The target is liver fatty acid-binding protein 2.

Target sequence: MPDFNGTFTVASFDGLKTVLDNFGVPEERRDPAKLQGASVTIKQDGNNFSITTTGGLGQTGTNNFSVPGDYDTELFGRKVKGKVAFEGDALVMRGEGGAVIKREIAGNQMTYTVEFGGASGKIVFNKS

Starting nanobody, numbered sequentially along the chain: QVQLVESGGGLVQAGGSLRLSCAASRSISDFLYMGWYRQAPGKQRELVADIQKGGSTFYADSVKGRFTIARDNAKNTAYLQMNSLKPEDTAVYYCNAKKNMKSGDKLWGQGTQVTVSS

A model of the two together, with the target as the first chain:
């Protein structure tokens, strides 16, 4: 099981425009500067996760969940419900509306992928 | 070709209610979202509310608690229930949607006038 523990800061991102378009997020609600300054802290104890997000990822605060299990969060100003499970080494959240969020650890980086409406975007984080 | 046709606008006194409808000429089951923008004279168009394919909703802060959006896939229609209307809600309301297509334009209706008198 990969170790997701740590604090991660945004290193780069790509492909988010079309995903945000598909979510219906107006341009004035997008803040690239806040996204670049975003951080994520993950505390993992076995199958129990606590993920705290600050900045421009379309969510703020702390989400607690068990894997596999249900999750209920906010994404780009909308409540999103779904299932969370490991798929291979990836932590995967599958929303009831078809959004898919993957988190994957590779060395000192975490890759965050979001898919919706046939589009895919990616955020690469560095572990601090 | 998908057409969006709004109805339900009109004149209402402050504190009153209106229900807007947006009927699509094709199935809406694969639409990523449907919703409403509004534009008052001299102002920029703003997102009021939308509802995604999976039922997730968004509301502008100025309408939270007063407006409710729903979609009825069987009738190919979205509804905006507007309660406790205020004069500042006066605007042209435009239905808006996006089909599940990798690229493509947003769909817009012709607009319906809502006027709230004090």
């Amino acid at each position: 099981m990969p170790d997701f523990n740590g604090t991660f800061t945004v290193a780069s991102f790509d492909g988010l425009k079309t995903v945000l378009d598909n979510f219906g997020v107006p341009e004035e609600r997008r803040d690239p500067a806040k996204l670049q300054g975003a951080s994520v802290t993950i505390k993992q104890d076995g199958n129990n996760f606590s993920i705290t997000t600050t900045g421009g990822l379309g969510q703020t605060g702390t989400n607690n969940f068990s894997v596999p299990g249900d999750y209920d969060t906010e994404l780009f100003g909308r409540k999103v419900k779904g299932k969370v499970a490991f798929e291979g080494d990836a932590l995967v959240m599958r929303g009831e509306g078809g959004a898919v969020i993957k988190r994957e650890i590779a060395g000192n980086q975490m890759t965050y992928t979001v898919e919706f409406g046939g589009a895919s975007g990616k955020i690469v984080f560095n572990k601090s | 070709q998908v057409q969006l046709v709004e109805s339900g606008g009109g004149l209402v006194q402050a504190g009153g209610s209106l229900r807007l409808s947006c009927a699509a000429s094709r199935s809406i089951s694969d639409f990523l979202y449907m919703g409403w923008y509004r534009q008052a004279p001299g102002k920029q168009r703003e997102l009021v509310a939308d509802i995604q394919k999976g039922g997730s909703t968004f509301y502008a802060d100025s309408v939270k608690g007063r407006f409710t959006i729903a979609r009825d896939n069987a009738k190919n229609t979205a509804y905006l229930q507007m309660n406790s209307l205020k004069p500042e809600d006066t605007a042209v309301y435009y239905c808006n949607a996006k089909k599940n297509m990798k690229s493509g334009d947003k769909l817009w209706g012709q607009g319906t006038q809502v006027t709230v008198s004090s």

All structures and binding outcomes described here are computed predictions, not experimental measurements.

Round 1 puts valine in place of the binder's Asp50, a CDR2 residue that forms a salt bridge with target Arg78. Given this change, the variant is expected to fall far short of the starting design in binding the target. No reliable pose emerges, probably because valine removes the charge that pairs with the arginine. The starting design remains the incumbent, the best design so far and the basis for the next change.

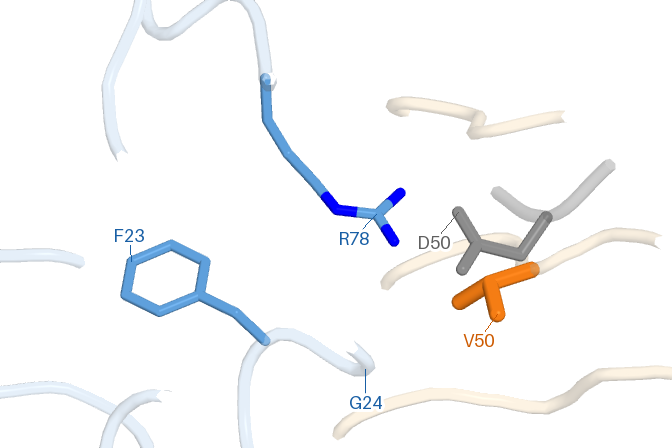
Valine (orange) in place of binder Asp50 (gray), with target Phe23, Gly24 and Arg78 in blue. These views use one predicted model apiece and draw its polar contacts as dashes; the description keeps to bonds found in a majority of the models.

Round 2 combines methionine in place of Gln52, tryptophan in place of Phe58 and histidine in place of Asn100. Gln52 hydrogen-bonds to the backbone of target Phe23 and rests against target Arg78 and Phe116. Phe58 lies against target Arg29 and Arg78, while Asn100 grazes target Gly117. Once these changes are made, the predicted interaction is severely undermined, and the incumbent stays. The variant cannot be placed with confidence. Loss of the glutamine's hydrogen bond may contribute, but the three effects cannot be separated.

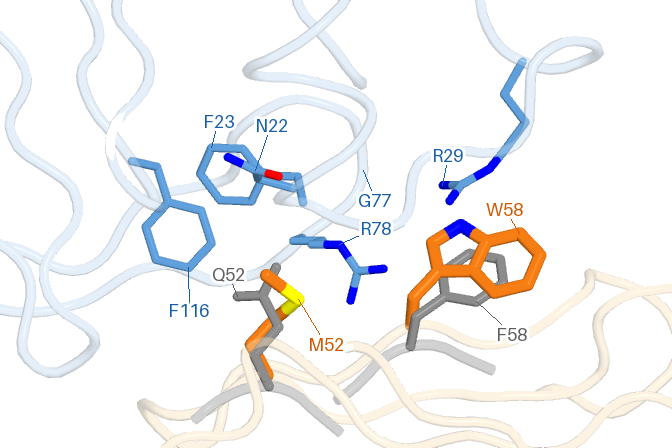
Methionine in place of Gln52 and tryptophan in place of Phe58, with target Phe23, Arg29, Arg78 and Phe116.

In round 3, three changes are made to the binder: histidine in place of Leu32, aspartate in place of Tyr33 and arginine in place of Phe58. In CDR1, Leu32 contacts target Asn22 and Gly117, and Tyr33 covers target Asn22, Phe23 and Gly24. Phe58 meets target Arg29 and Arg78. The predicted outcome for binding is a steep decline, and the changes are dropped. No dependable pose is found. Plausibly, the polar replacements give up packing surface, and the new arginine is repelled by the two on the target.

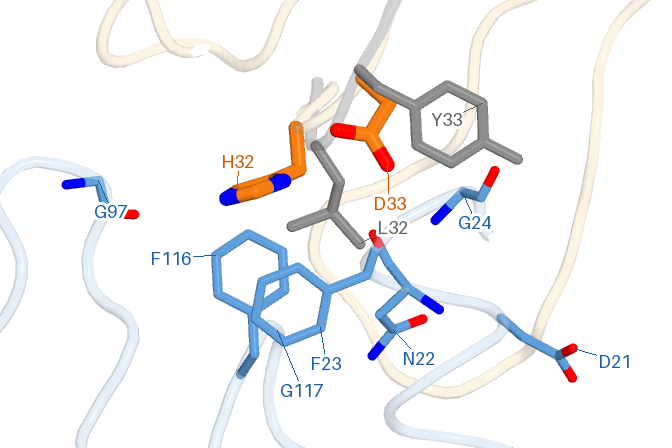
Aspartate in place of Tyr33 and histidine in place of Leu32, overlaid on the earlier pose with target Asn22, Phe23, Gly24 and Gly117.

Round 4 puts proline in place of Ser56, which hydrogen-bonds from CDR2 to the backbone of target Lys79. Given the proline, the variant is expected to roughly equal the incumbent in binding, and it is not adopted. Pro56 leans on target Gly97 instead, so the new packing may about offset the lost hydrogen bond.

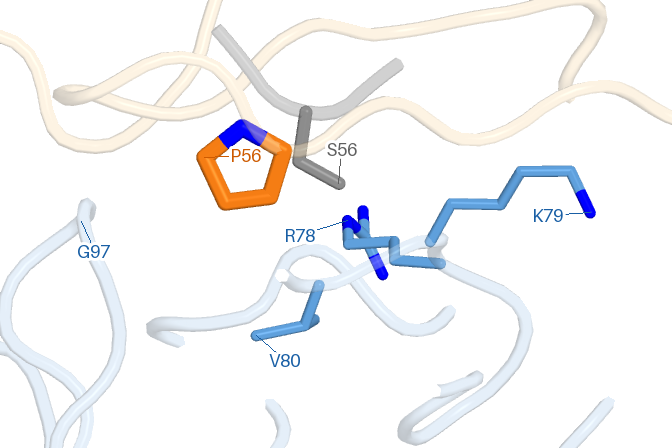
Proline in place of Ser56, with target Arg78, Lys79 and Gly97.

Round 5 again puts proline in place of Ser56, now with leucine in place of Phe58 and glycine in place of Met101. Ser56 bonds to target Lys79, Phe58 contacts target Arg29 and Arg78, and Met101 in CDR3 has no consistent partner. Once these changes are made, the modelled interaction is strengthened, and all three pass into a new incumbent.

Pro56 lies against target Arg78 and Gly97, and its backbone hydrogen-bonds to that arginine. Leu58 contacts target Gly77 and Arg78, while Gly101 brushes target Asn22 and Gly117. The smaller leucine may let CDR2 settle around Arg78. Proline alone makes little difference, so the gain seems to need at least one of the other changes.

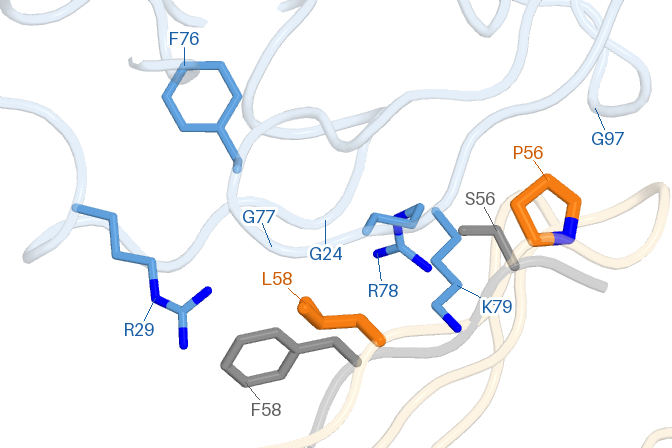
Leucine in place of Phe58 and proline in place of Ser56, with target Arg29, Gly77, Arg78 and Gly97.

Round 6 makes one change to the binder: phenylalanine in place of Gln52. The glutamine bonds to the backbone of target Phe23 and sits against target Phe23, Arg78 and Phe116. The computed outcome for binding is a sharp decline, so glutamine stays. The variant has no well-defined pose. A phenyl ring cannot supply the amide's hydrogen bond and may be too bulky for this space.

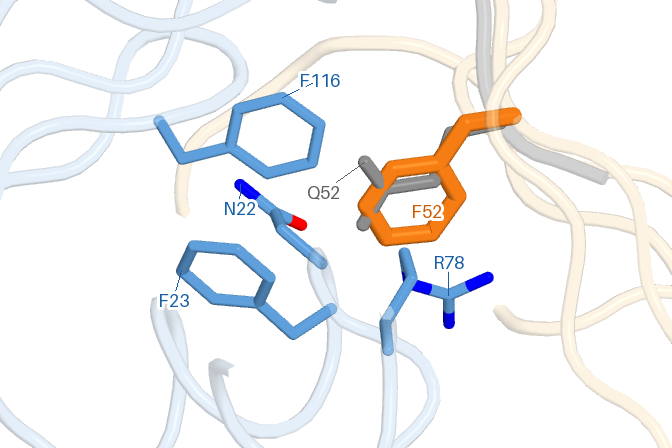
Phenylalanine in place of Gln52, with target Phe23, Arg78 and Phe116.

Round 7 puts threonine in place of Asp50, the salt-bridge partner of target Arg78. Given this change, predicted binding falls far short of the incumbent's, and aspartate is retained. Thr50 still hydrogen-bonds to Arg78. Elsewhere in the binder, Leu58 gains contact with target Arg29, but Pro56 loses its packing against target Arg78 and Gly97. Together with the valine result, this suggests that position 50 needs the negative charge, for which a neutral hydrogen bond is a poor substitute.

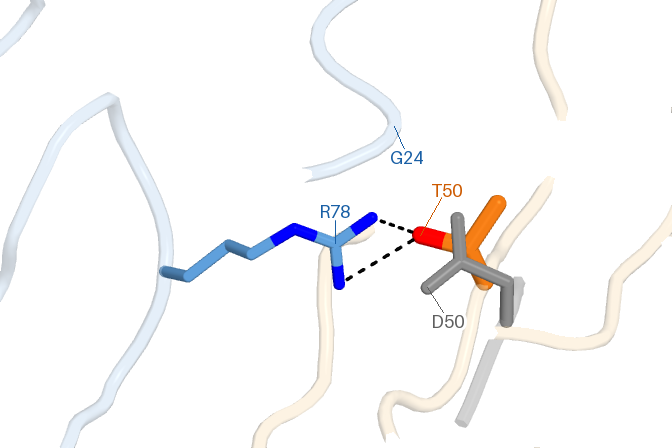
Threonine in place of Asp50, with target Gly24 and Arg78.

Round 8 introduces serine in place of Ile51, lysine in place of Pro56 and tyrosine in place of Thr57. Pro56 has its backbone bond to target Arg78 and packs against that residue and target Gly97. Ile51 only skims target Arg78, as Thr57 does target Gly77 through Lys79. Once the changes are made, the predicted interaction is greatly weakened, and the incumbent stands. No trustworthy pose results. Lysine may be unwelcome beside two basic target residues, though either accompanying change could also disturb the loop.

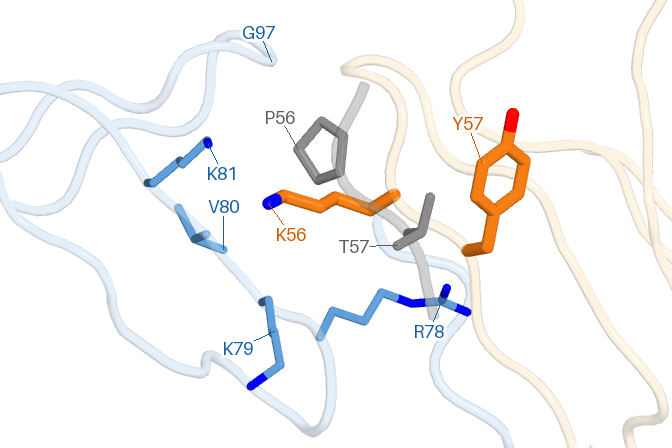
Lysine in place of Pro56 and tyrosine in place of Thr57, with target Arg78, Lys79, Lys81 and Gly97.

In round 9, a single change is made to CDR2: alanine in place of Gly54, which lightly touches target Glu96 and Gly97. The predicted outcome for binding is an improvement, and the variant becomes the incumbent. Ala54 itself only grazes Gly97, so its own contacts do not explain the gain.

Elsewhere, binder Gly101 gains a backbone-to-backbone hydrogen bond with target Gly117. Binder Lys106 now meets target Asp21, although it also nears the like charge of target Arg30, and binder Pro56 loses its packing against target Gly97. Alanine is less flexible than glycine and may restrain the loop in a way that subtly reseats the binder.

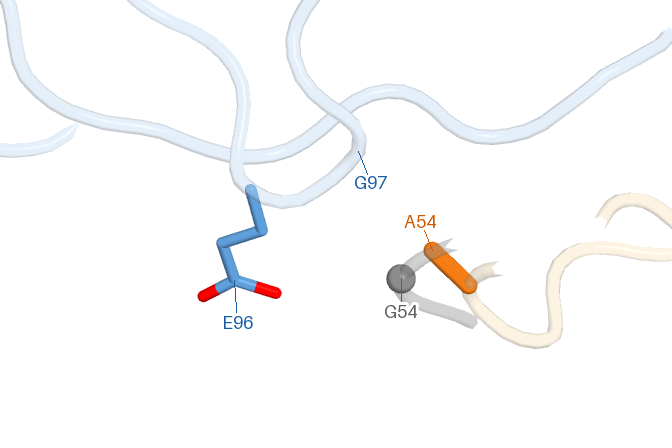
Alanine in place of Gly54, with target Glu96 and Gly97.

Round 10 combines leucine in place of Gln52, glycine in place of Lys98 and methionine in place of Gly101. Gln52 and Gly101 bond to the target backbone at Phe23 and Gly117, respectively. Lys98, in CDR3, lies along target Asp21 and Asn22 and hydrogen-bonds to the latter. Given these changes, the variant is expected to bind far less well than the incumbent and is set aside.

The binder adopts a different pose, with Leu52 against target Phe23, Arg78 and Phe116, Met101 against target Gly24, and Gly98 without a lasting contact. All three positions lose their hydrogen bonds, a likely cost that cannot be assigned to any one change.

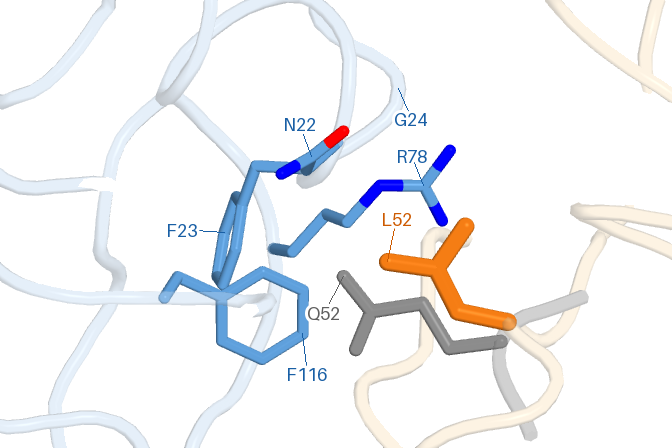
Leucine in place of Gln52, with target Phe23, Arg78 and Phe116.

Round 11 tests methionine in place of Gln52 on its own. The glutamine contacts target Phe23 and Arg78 and bonds to the backbone of the former. Once this change is made, the modelled interaction is undermined, and the incumbent is kept. Met52 fits against target Phe23, Arg78 and Phe116 but makes no hydrogen bond, and packing apparently cannot replace it. Methionine's flexibility may explain why the penalty is milder than with phenylalanine.

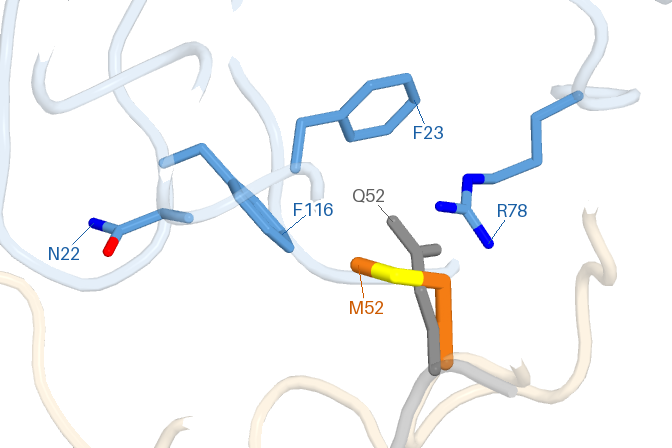
Methionine in place of Gln52, with target Asn22, Phe23, Arg78 and Phe116.

Round 12 makes a change to CDR1: tryptophan in place of Leu32, which rests on target Asn22 and Gly117. The computed outcome for binding is a large decline, and leucine stays. The variant's position on the target is uncertain, but the indole ring is probably too large for a site that accommodates leucine.

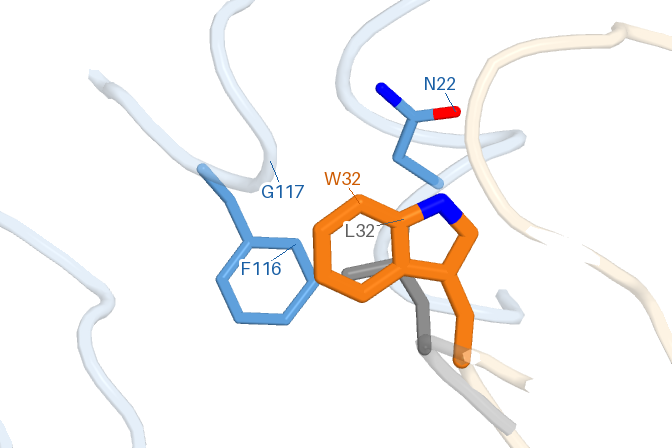
Tryptophan in place of Leu32, with target Asn22, Phe116 and Gly117.

Round 13 brings isoleucine in place of Leu32 and arginine in place of both Lys98 and Lys102. Leu32 contacts target Asn22 and Gly117, Lys98 engages target Asp21 and Asn22, and Lys102 just reaches target Thr18. Given these changes, the variant is expected to fall well short of the incumbent in binding, and none is kept. No reliable pose is available to explain why. Charge and hydrophobic character are conserved, which points to a sensitivity to side-chain shape at one or more of these positions.

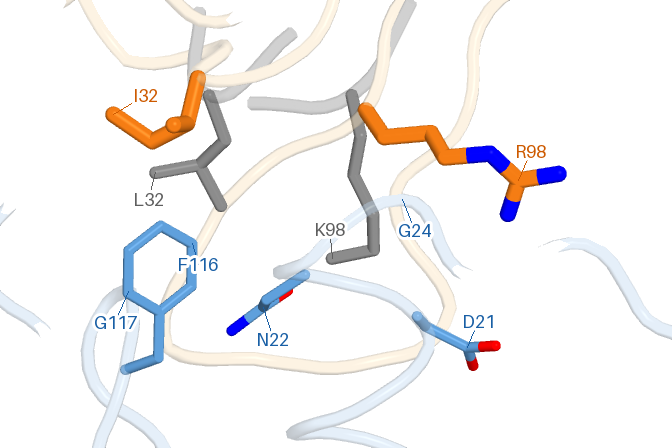
Arginine in place of Lys98 and isoleucine in place of Leu32, overlaid on the earlier pose with target Asp21, Asn22 and Gly117.

Round 14 puts phenylalanine in place of Leu58, glycine in place of Lys98 and methionine in place of Gly101. Leu58 now contacts target Arg29, Gly77 and Arg78, while Lys98 and Gly101 hydrogen-bond to target Asn22 and Gly117, respectively. Once these changes are made, the predicted interaction is badly undermined, and the incumbent holds. No convincing pose is obtained. The two CDR3 changes also appear in round 10, which casts suspicion on them without clearing the phenylalanine.

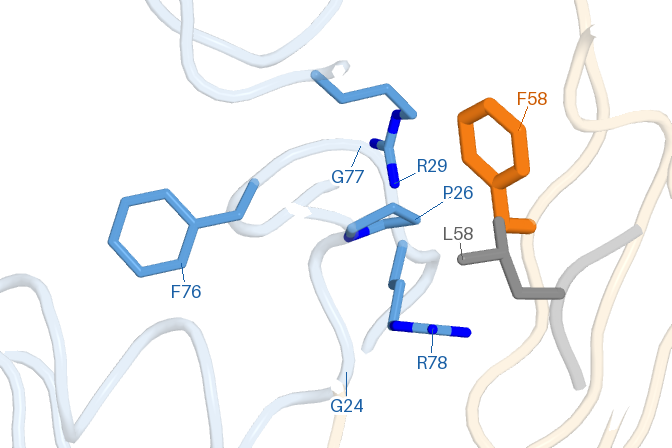
Phenylalanine in place of Leu58, with target Pro26, Arg29, Gly77 and Arg78.

In round 15, the binder receives arginine in place of Leu32, isoleucine in place of Pro56 and arginine in place of Asn100. Leu32 sits against target Asn22 and Gly117, Pro56 packs and bonds with target Arg78, and Asn100 has marginal contact with target Gly117. The predicted outcome for binding is a severe decline, and the changes are discarded. The pose is unresolved. Two long, charged side chains may crowd the area around Gly117, and losing proline may loosen CDR2.

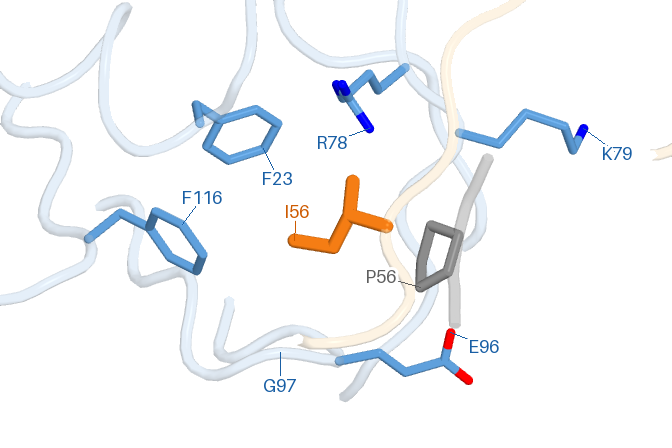
Isoleucine in place of Pro56, with target Arg78, Lys79 and Gly97.

Round 16 puts tryptophan in place of Tyr59, a CDR2 residue in faint contact with target Arg29. Given this change, the variant is expected to surpass the incumbent in binding the target, and it is adopted. Trp59 hydrogen-bonds to Arg29 through its own backbone. Tyrosine has the same backbone atoms, so the larger ring probably acts indirectly, perhaps by adjusting how this segment lies.

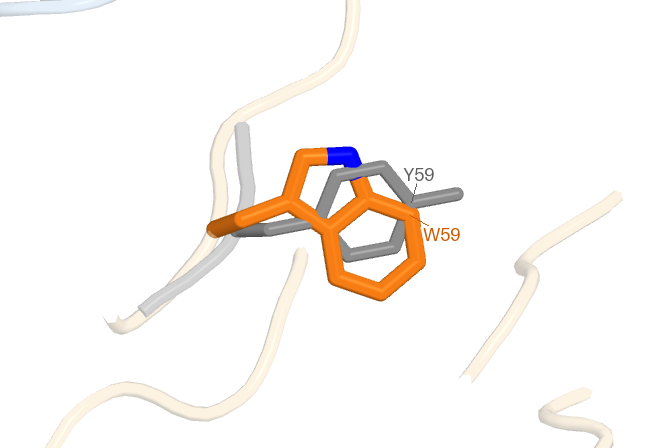
Tryptophan in place of Tyr59, with no target residue near enough to be drawn.

The round 16 variant is the best design overall and is predicted to bind far better than the starting nanobody. It carries alanine in place of Gly54, proline in place of Ser56, leucine in place of Phe58, tryptophan in place of Tyr59 and glycine in place of Met101.

Final sequence: QVQLVESGGGLVQAGGSLRLSCAASRSISDFLYMGWYRQAPGKQRELVADIQKAGPTLWADSVKGRFTIARDNAKNTAYLQMNSLKPEDTAVYYCNAKKNGKSGDKLWGQGTQVTVSS

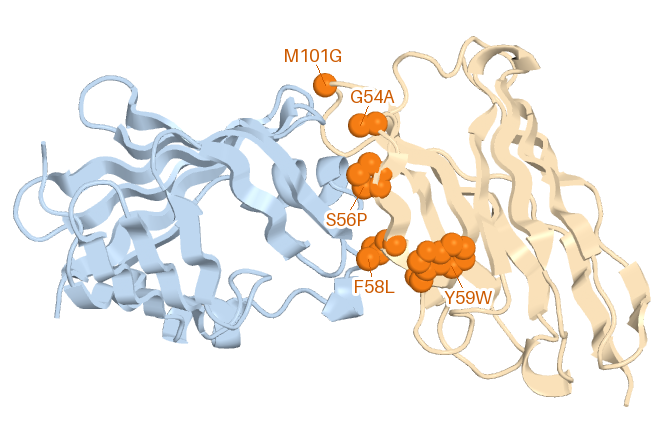
The final complex, with the target in pale blue, the binder in pale orange and side chains that differ from the start as orange spheres.

For this target, the predictions favor a CDR2 organized around target Arg78. The clearest preferences are a negative charge at binder position 50, supplied by aspartate, and a hydrogen-bonding amide at 52, where glutamine reaches the backbone of target Phe23. Binder Pro56 and Leu58 add compact nonpolar packing around the arginine, although their benefit is seen only together with Gly101. Alanine at 54 and tryptophan at 59 each help as single changes, apparently by encouraging backbone hydrogen bonds.

A second patch centers on target Asn22 and Gly117. Here the favored binder keeps a medium-sized aliphatic leucine at 32 and an aromatic tyrosine at 33. From CDR3, Lys98 bonds to target Asn22, Gly101 pairs with the backbone of target Gly117, and Lys106 forms a salt bridge with target Asp21. Of these positions, only 32 is tested alone.

The predictions argue against neutralizing binder position 50, trading the hydrogen bond at 52 for hydrophobic packing, or placing a bulky ring at 32. With less certainty, because the changes come in groups, they also disfavor replacing Lys98 or adding positive charge at 32, 56 or 58.